A minibinder on the helical face of a DUF1871 protein

The surface this binder covers is mostly helix. It belongs to a DUF1871 family protein from Bacillaceae, and it combines a strip of small and greasy side chains with a rim of charged ones and a pair of phenylalanines off to one side. Every structure and binding effect described here is a computed prediction, and none has been measured.

The target sequence: MNTQQVNMAMAEVLRSWDPFQEGEDFYETEIADVLLAIRDIETASELAGKIQGIYEFSFEQQLAFDDCLNIAEQLCSIKGNESCTL

The starting binder, 89 residues long: PSAEAEKFIAGIKELISRLKEKKFKRHKHALQLVINFLETAEEADESELEIIKLLSKALIKIFGGEPDHRGYVPTLEGVKNFVERMLAQ

Co-folded model of the target and the binder:
């Protein structure tokens, strides 16, 4: 897959995740932030922490780390780089 | 970044400085991401299109605008025009 196809696939995972029950298409800013962050992140655990920080900052509500880790593992699988290999 | 991109970035920074209330937290977040994107990428690269789409949709929703007839395929020019309109207010 090329970079745009990878970004589209990762965005779809994040769009399907509605942790605060806000409804479809509510997380565009946070999804963009995650897509930019994953470029420089080496592990699923580090990405999970970043996802947690991004979403908790925006919504001022807490997320379980394990839920963020589940998402981070899916994103790493799509990206397929050495840093995110499980 | 190009000289045009630097002028656009300066405009975004000015808009951020006007957004002082807590309700603008996500507005500022989206605008800061546009700056980060412009500082690290060339315009109109298809590899960046998904991020541009997300930011354009976010800005339209956050600032209460209506999607134009191209509202589901946003462009960097669209984001630029949005920022320019807001600065003219």
């Amino acid at each position: 897959m090329n970079t745009q196809q990878v970004n589209m696939a990762m965005a779809e995972v994040l769009r399907s995740w509605d942790p605060f029950q806000e409804g479809e298409d509510f997380y565009e800013t946070e999804i963009a932030d995650v897509l930019l962050a994953i470029r420089d992140i080496e592990t699923a655990s580090e990405l999970a922490g970043k996802i947690q920080g991004i979403y908790e900052f925006s919504f001022e509500q807490q997320l379980a780390f394990d839920d963020c880790l589940n998402i981070a593992e899916q994103l790493c699988s799509i990206k397929g780089n050495e840093s995110c290999t499980l | 970044p190009s000289a045009e991109a630097e002028k656009f970035i300066a405009g975004i920074k000015e808009l951020i400085s006007r957004l002082k209330e807590k309700k603008f937290k996500r507005h500022k977040h989206a605008l800061q991401l546009v700056i980060n994107f412009l500082e690290t990428a060339e315009e109109a690269d298809e590899s960046e299109l998904e991020i541009i789409k997300l930011l354009s949709k976010a800005l339209i929703k956050i600032f209460g605008g209506e999607p134009d007839h191209r509202g589901y395929v946003p462009t960097l020019e669209g984001v630029k025009n949005f920022v320019e309109r807001m600065l003219a207010q």

The binder's third helix lays I51, L54 and L55 along the target's I31, A32, L35 and L36. From its second helix, K25 and R26 reach the target's F57 and F59 and form salt bridges with E60 and E30. Each round mutates the best design so far and is compared with it.

The first mutation is L54->E, and predicted binding drops sharply. The leucine rests against the target's E28, I31 and A32, whereas the glutamate variant cannot be placed reliably on the target. The likely trouble is a negative charge pushed against nonpolar side chains and next to another acid.

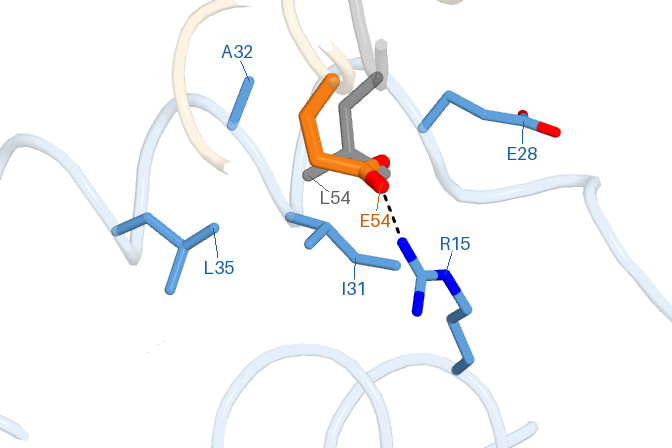
L54->E near the target's E28, I31 and A32, with the old side chain gray, the new one orange and target residues blue. These views use one predicted model apiece and draw its polar contacts as dashes; the text goes by what most predictions agree on, which may be fewer bonds.

Next comes H27->Y, in the second helix. This variant's affinity probably rises above that of the starting design. Neither histidine nor tyrosine holds a steady contact with the target here, so the contacts do not explain the gain. Y27 is carried forward.

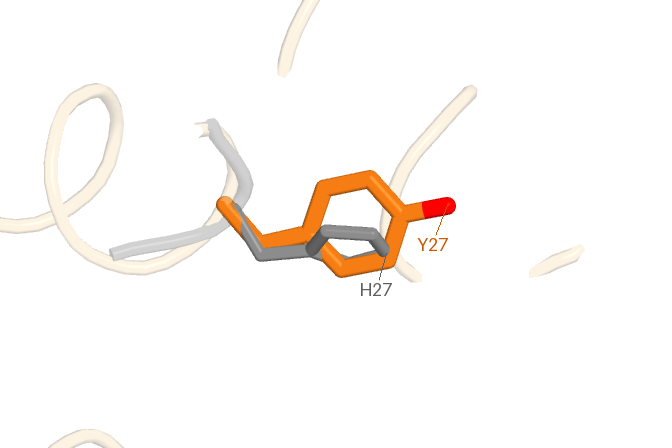
H27->Y, with no target residue close enough to be drawn.

K25->R, E46->N and I51->L arrive together, and the predicted verdict is strongly destabilizing for binding. No dependable complex emerges. K25 had hydrogen bonded to the backbone of the target's F57 and paired with E60, I51 had nestled against L35 and L36, and E46 had only grazed Q4. Arginine keeps the charge and leucine the greasiness, but both change shape. The blame cannot be assigned to any one mutation.

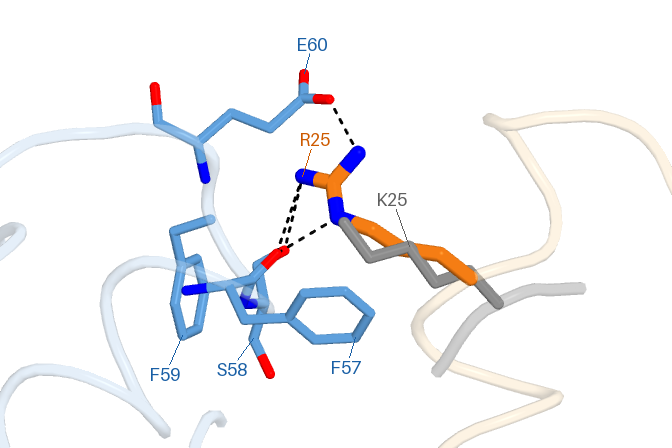
K25->R beside the target's F57, S58, F59 and E60.

A mutant with E48->L, L49->I and L55->E should bind far less avidly than the best design so far. Its position on the target is uncertain. Originally, E48 forms a salt bridge with the target's R39, the L49 backbone hydrogen bonds to Q4, and L55 covers A32. Removing a charge pair and putting an acid on a nonpolar patch could both contribute.

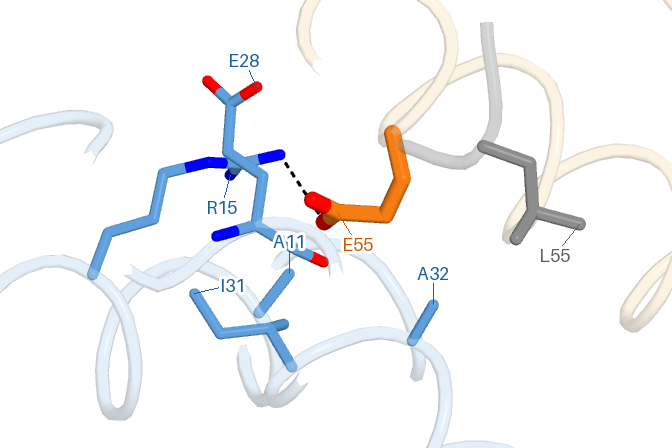
L55->E with the target's E28, I31 and A32 nearby.

With E48->L alone, predicted binding drops, though less steeply. Leucine cannot replace the salt bridge to the target's R39, and the binder again has no trustworthy placement. This design seems to rely on that charge pair.

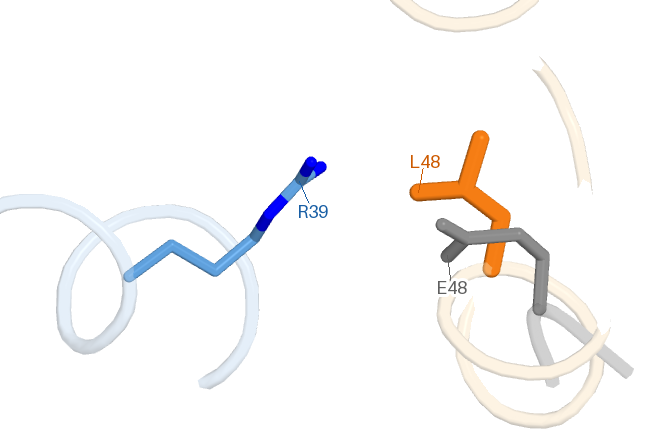
E48->L beside the target's R39.

The E46->N variant's affinity probably sinks below that of the best design so far. The glutamate only brushes the target's Q4, and the asparagine has no lasting contact, which is too little change to account for the loss.

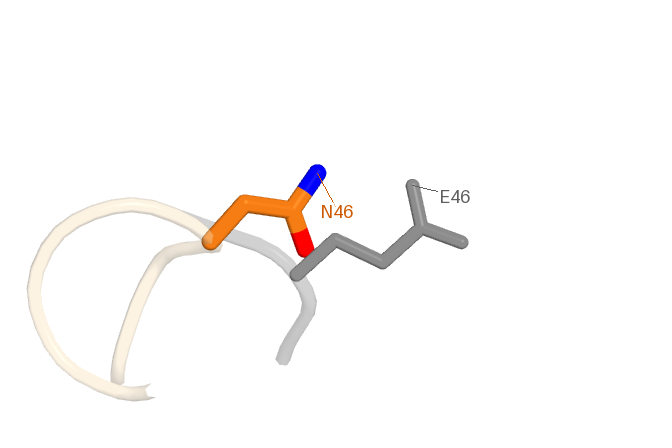
E46->N, with the old binder laid onto the new pose and no target residue close enough to be drawn.

The next round combines E21->D, E48->L and L54->F. The computed verdict is strongly stabilizing for binding, and all three are carried forward. F54 keeps the leucine's contacts with the target's E28, I31 and A32 and also reaches R15. Binder residue 21, in a loop, stays clear of the target. L48 only skims the target's L36 and R39, but the binder's D45 now supplies a salt bridge to R39.

The second helix adjusts too. H29 trades its packing against the target's T29 and D33 for F57, and A30 takes up contact with T29 as L33 leaves it. The larger aromatic surface of F54 is a plausible source of the gain, and D45 may explain why L48 is now tolerated, but no variant tests F54 alone.

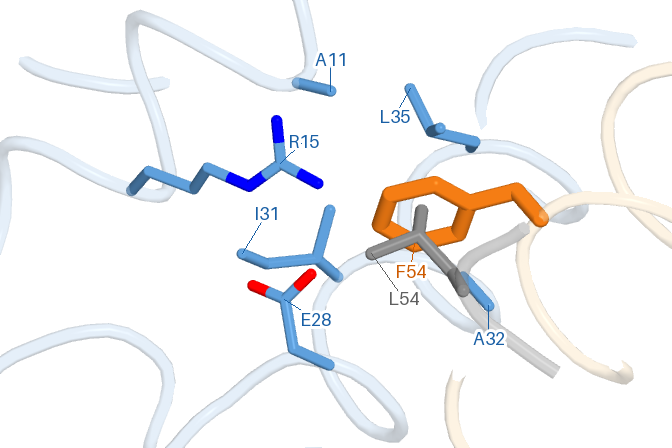
L54->F among the target's R15, E28, I31 and A32.

The D45->E, I51->H and L59->A mutant should bind much less avidly than this new best design. The prediction finds no convincing fit. D45 had paired with the target's R39, I51 had fitted among A32, L35, L36 and R39, and L59 had lightly touched T29. A polar ring in the isoleucine's greasy site is one suspect, though a longer acid or a smaller residue 59 may also matter.

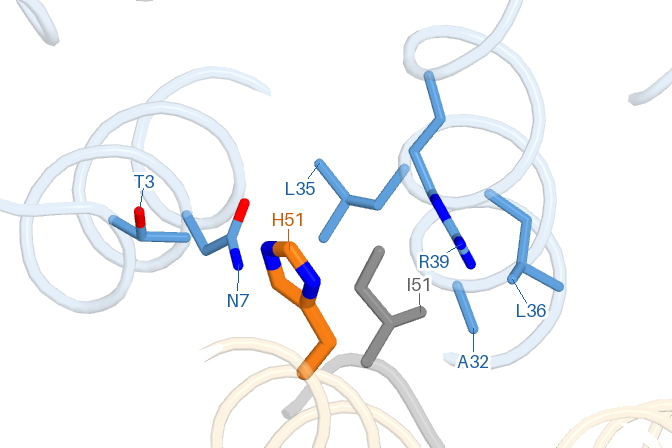
I51->H facing the target's A32, L35, L36 and R39.

Given K61->F, predicted binding falls steeply. By now the lysine makes only glancing contact with the target's D25, yet the phenylalanine variant has no reliable docking position. A positive charge may simply suit this acidic edge, where K61 paired with the target's E28 in the starting design.

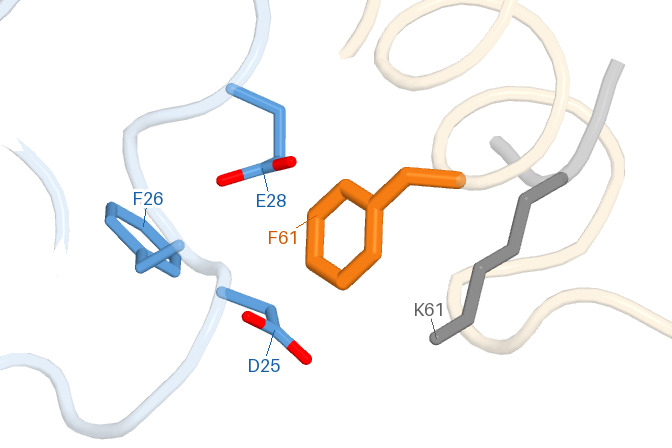
K61->F near the target's D25, F26 and E28, with the variant laid onto the earlier design's pose.

With L48->M, I51->M and L55->F, affinity probably sinks far below that of the best design so far, and the modelled complex becomes doubtful. L48 was peripheral, but I51 sat in its nonpolar site and L55 lay against the target's T29 and A32. All the replacements are hydrophobic, which suggests that greasiness is not enough without the matching shape.

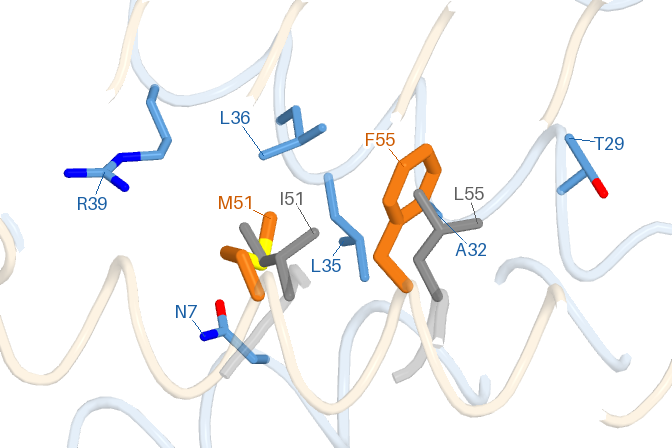
I51->M and L55->F near the target's T29, A32, L35 and L36.

L48->E restores the original glutamate, and the predicted verdict is neutral for binding. Where leucine hardly met the target's L36 and R39, glutamate leans on R39 and forms a salt bridge, while the binder's I51 loses touch with that arginine. With D45 already serving R39, another acid may add little. This also suggests that L48 did not drive the earlier large gain. The design keeps L48.

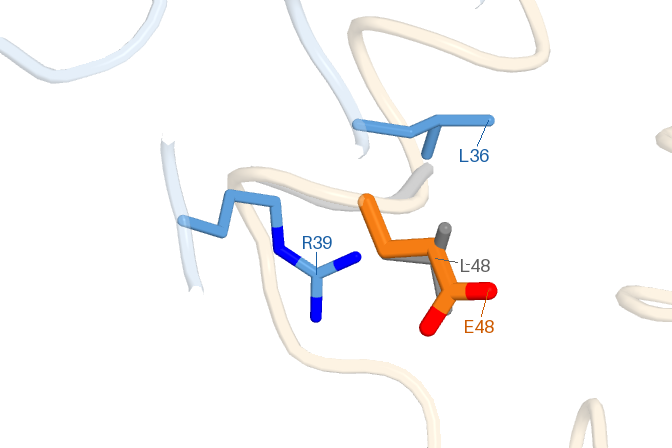
L48->E beside the target's L36 and R39.

The S47->L mutant should bind far less avidly than the best design so far. Serine sits lightly by the target's T3, N7 and R39, while leucine presses against N7, L35 and R39, and the binder shifts. Its L33, F37 and F54 gain contacts, but its R26 loses its packing against the target's F26, S58 and F59. The added bulk appears to lever the binder away from a more valuable patch.

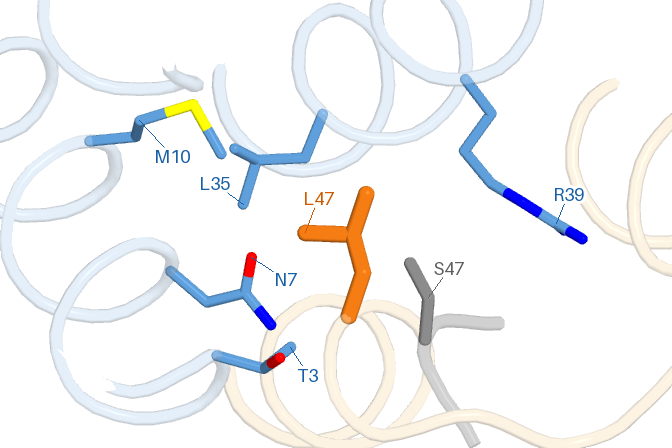
S47->L among the target's N7, L35 and R39.

Given L55->K, L59->K and K61->H together, predicted binding drops a long way, with no settled arrangement of the two proteins. L55 had covered the target's T29 and A32, while L59 and K61 made faint contact with T29 and D25. Lysines might seem to suit an acidic target, but one at 55 would put a charge on a nonpolar patch. Its share of the loss is unknown.

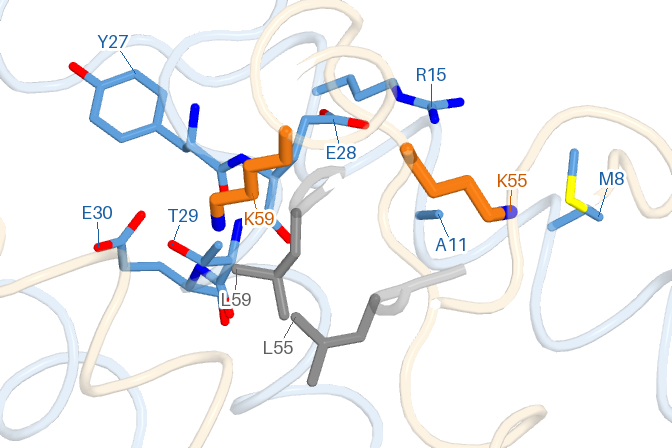
L55->K and L59->K near the target's E28, T29 and E30, with the variant laid onto the earlier design's pose.

The E46->L variant's affinity probably ends up far below that of the best design so far. The glutamate scarcely reaches the target's T3, so contacts say little about why the leucine variant cannot be positioned with confidence. Both replacements tried here remove an acid from the start of a helix, where negative charge is often stabilizing, so the effect may lie within the binder.

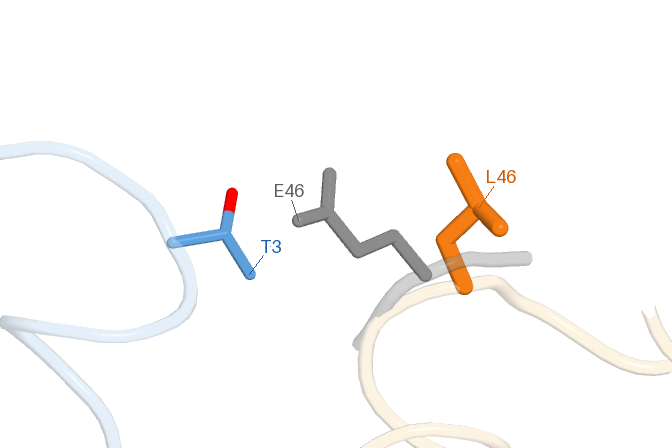
E46->L near the target's T3.

For Y27->T, S47->Y and I51->Y, the computed verdict is strongly destabilizing for binding, and no credible complex forms. Y27, which by this stage rests on the target's T29, gives up its ring. Meanwhile, large rings replace the small S47 and the closely fitted I51, plausibly crowding the target's L35 and R39.

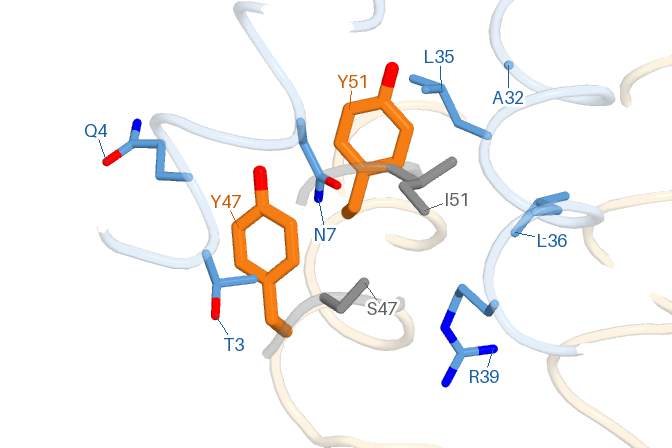
I51->Y and S47->Y near the target's N7, L35, L36 and R39, with the variant laid onto the earlier design's pose.

The single I51->Y mutant should also bind much less avidly than the best design so far. Isoleucine's fit among the target's A32, L35, L36 and R39 gives way to an unresolved placement. This mutation is damaging even without its earlier companions, probably because the site cannot take a long, flat ring.

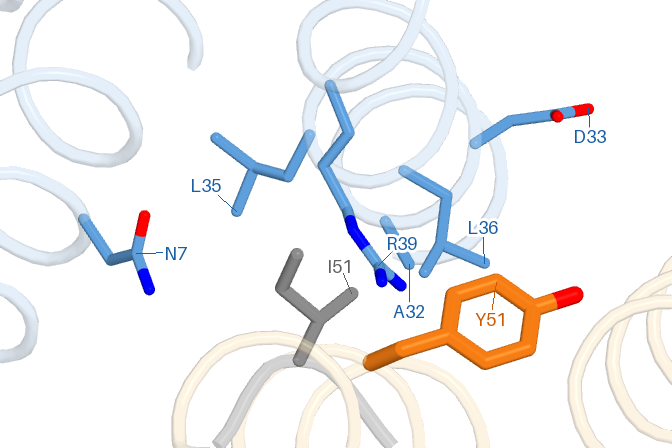
I51->Y facing the target's A32, L35, L36 and R39.

With L55->I, predicted binding drops sharply. Isoleucine keeps the leucine's contact with the target's A32 but loses T29. The binder's S47 gains a hydrogen bond to the target's N7, while H29 parts from F57 and I51 from R39. The two side chains are isomers, so branching closer to the backbone seems enough to unsettle the fit.

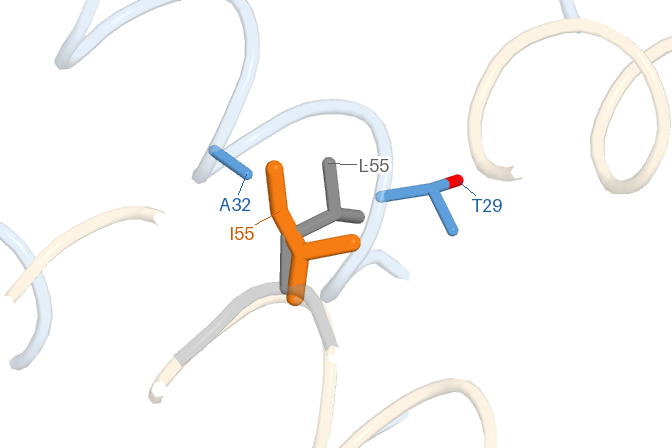
L55->I beside the target's T29 and A32.

The best design overall carries E21->D, H27->Y, E48->L and L54->F. It is predicted to bind far better than the start, with a confidently modelled interface.

Its sequence: PSAEAEKFIAGIKELISRLKDKKFKRYKHALQLVINFLETAEEADESLLEIIKFLSKALIKIFGGEPDHRGYVPTLEGVKNFVERMLAQ

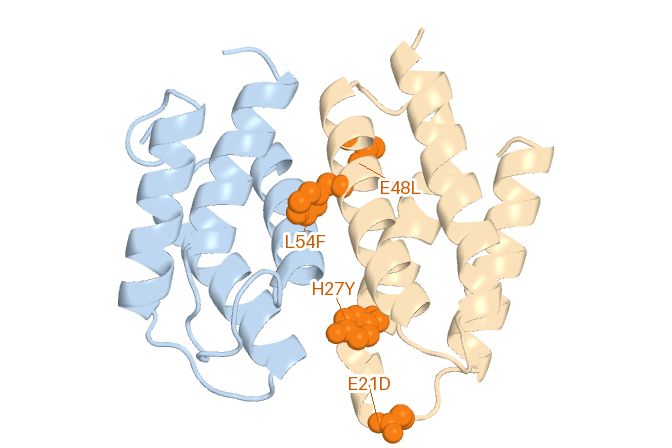
The final complex, with the target pale blue, the binder pale orange and the side chains that differ from the start as orange spheres.

The predictions favor a closely shaped hydrophobic core on the binder's third helix: isoleucine at 51 against the target's A32, L35 and L36, leucine at 55 over T29 and A32, and a nonpolar residue at 54, where the best design has phenylalanine spanning R15 to A32. They also favor an acid within reach of the target's R39, supplied here by D45, with either leucine or glutamate at 48.

On the other side of the modelled interface, the binder's K22 and K25 pair with the target's E60, R26 pairs with E30 and lies against F26, S58 and F59, and H29 hydrogen bonds to D33. These contacts look worth preserving, although none of those residues was mutated alone. Tyrosine at 27, glutamate at 46, a small residue at 47 and lysine at 61 are preferred as well. The predictions argue against charge in the core, added bulk at 47 or 51, and assuming that one hydrophobic side chain can stand in for another.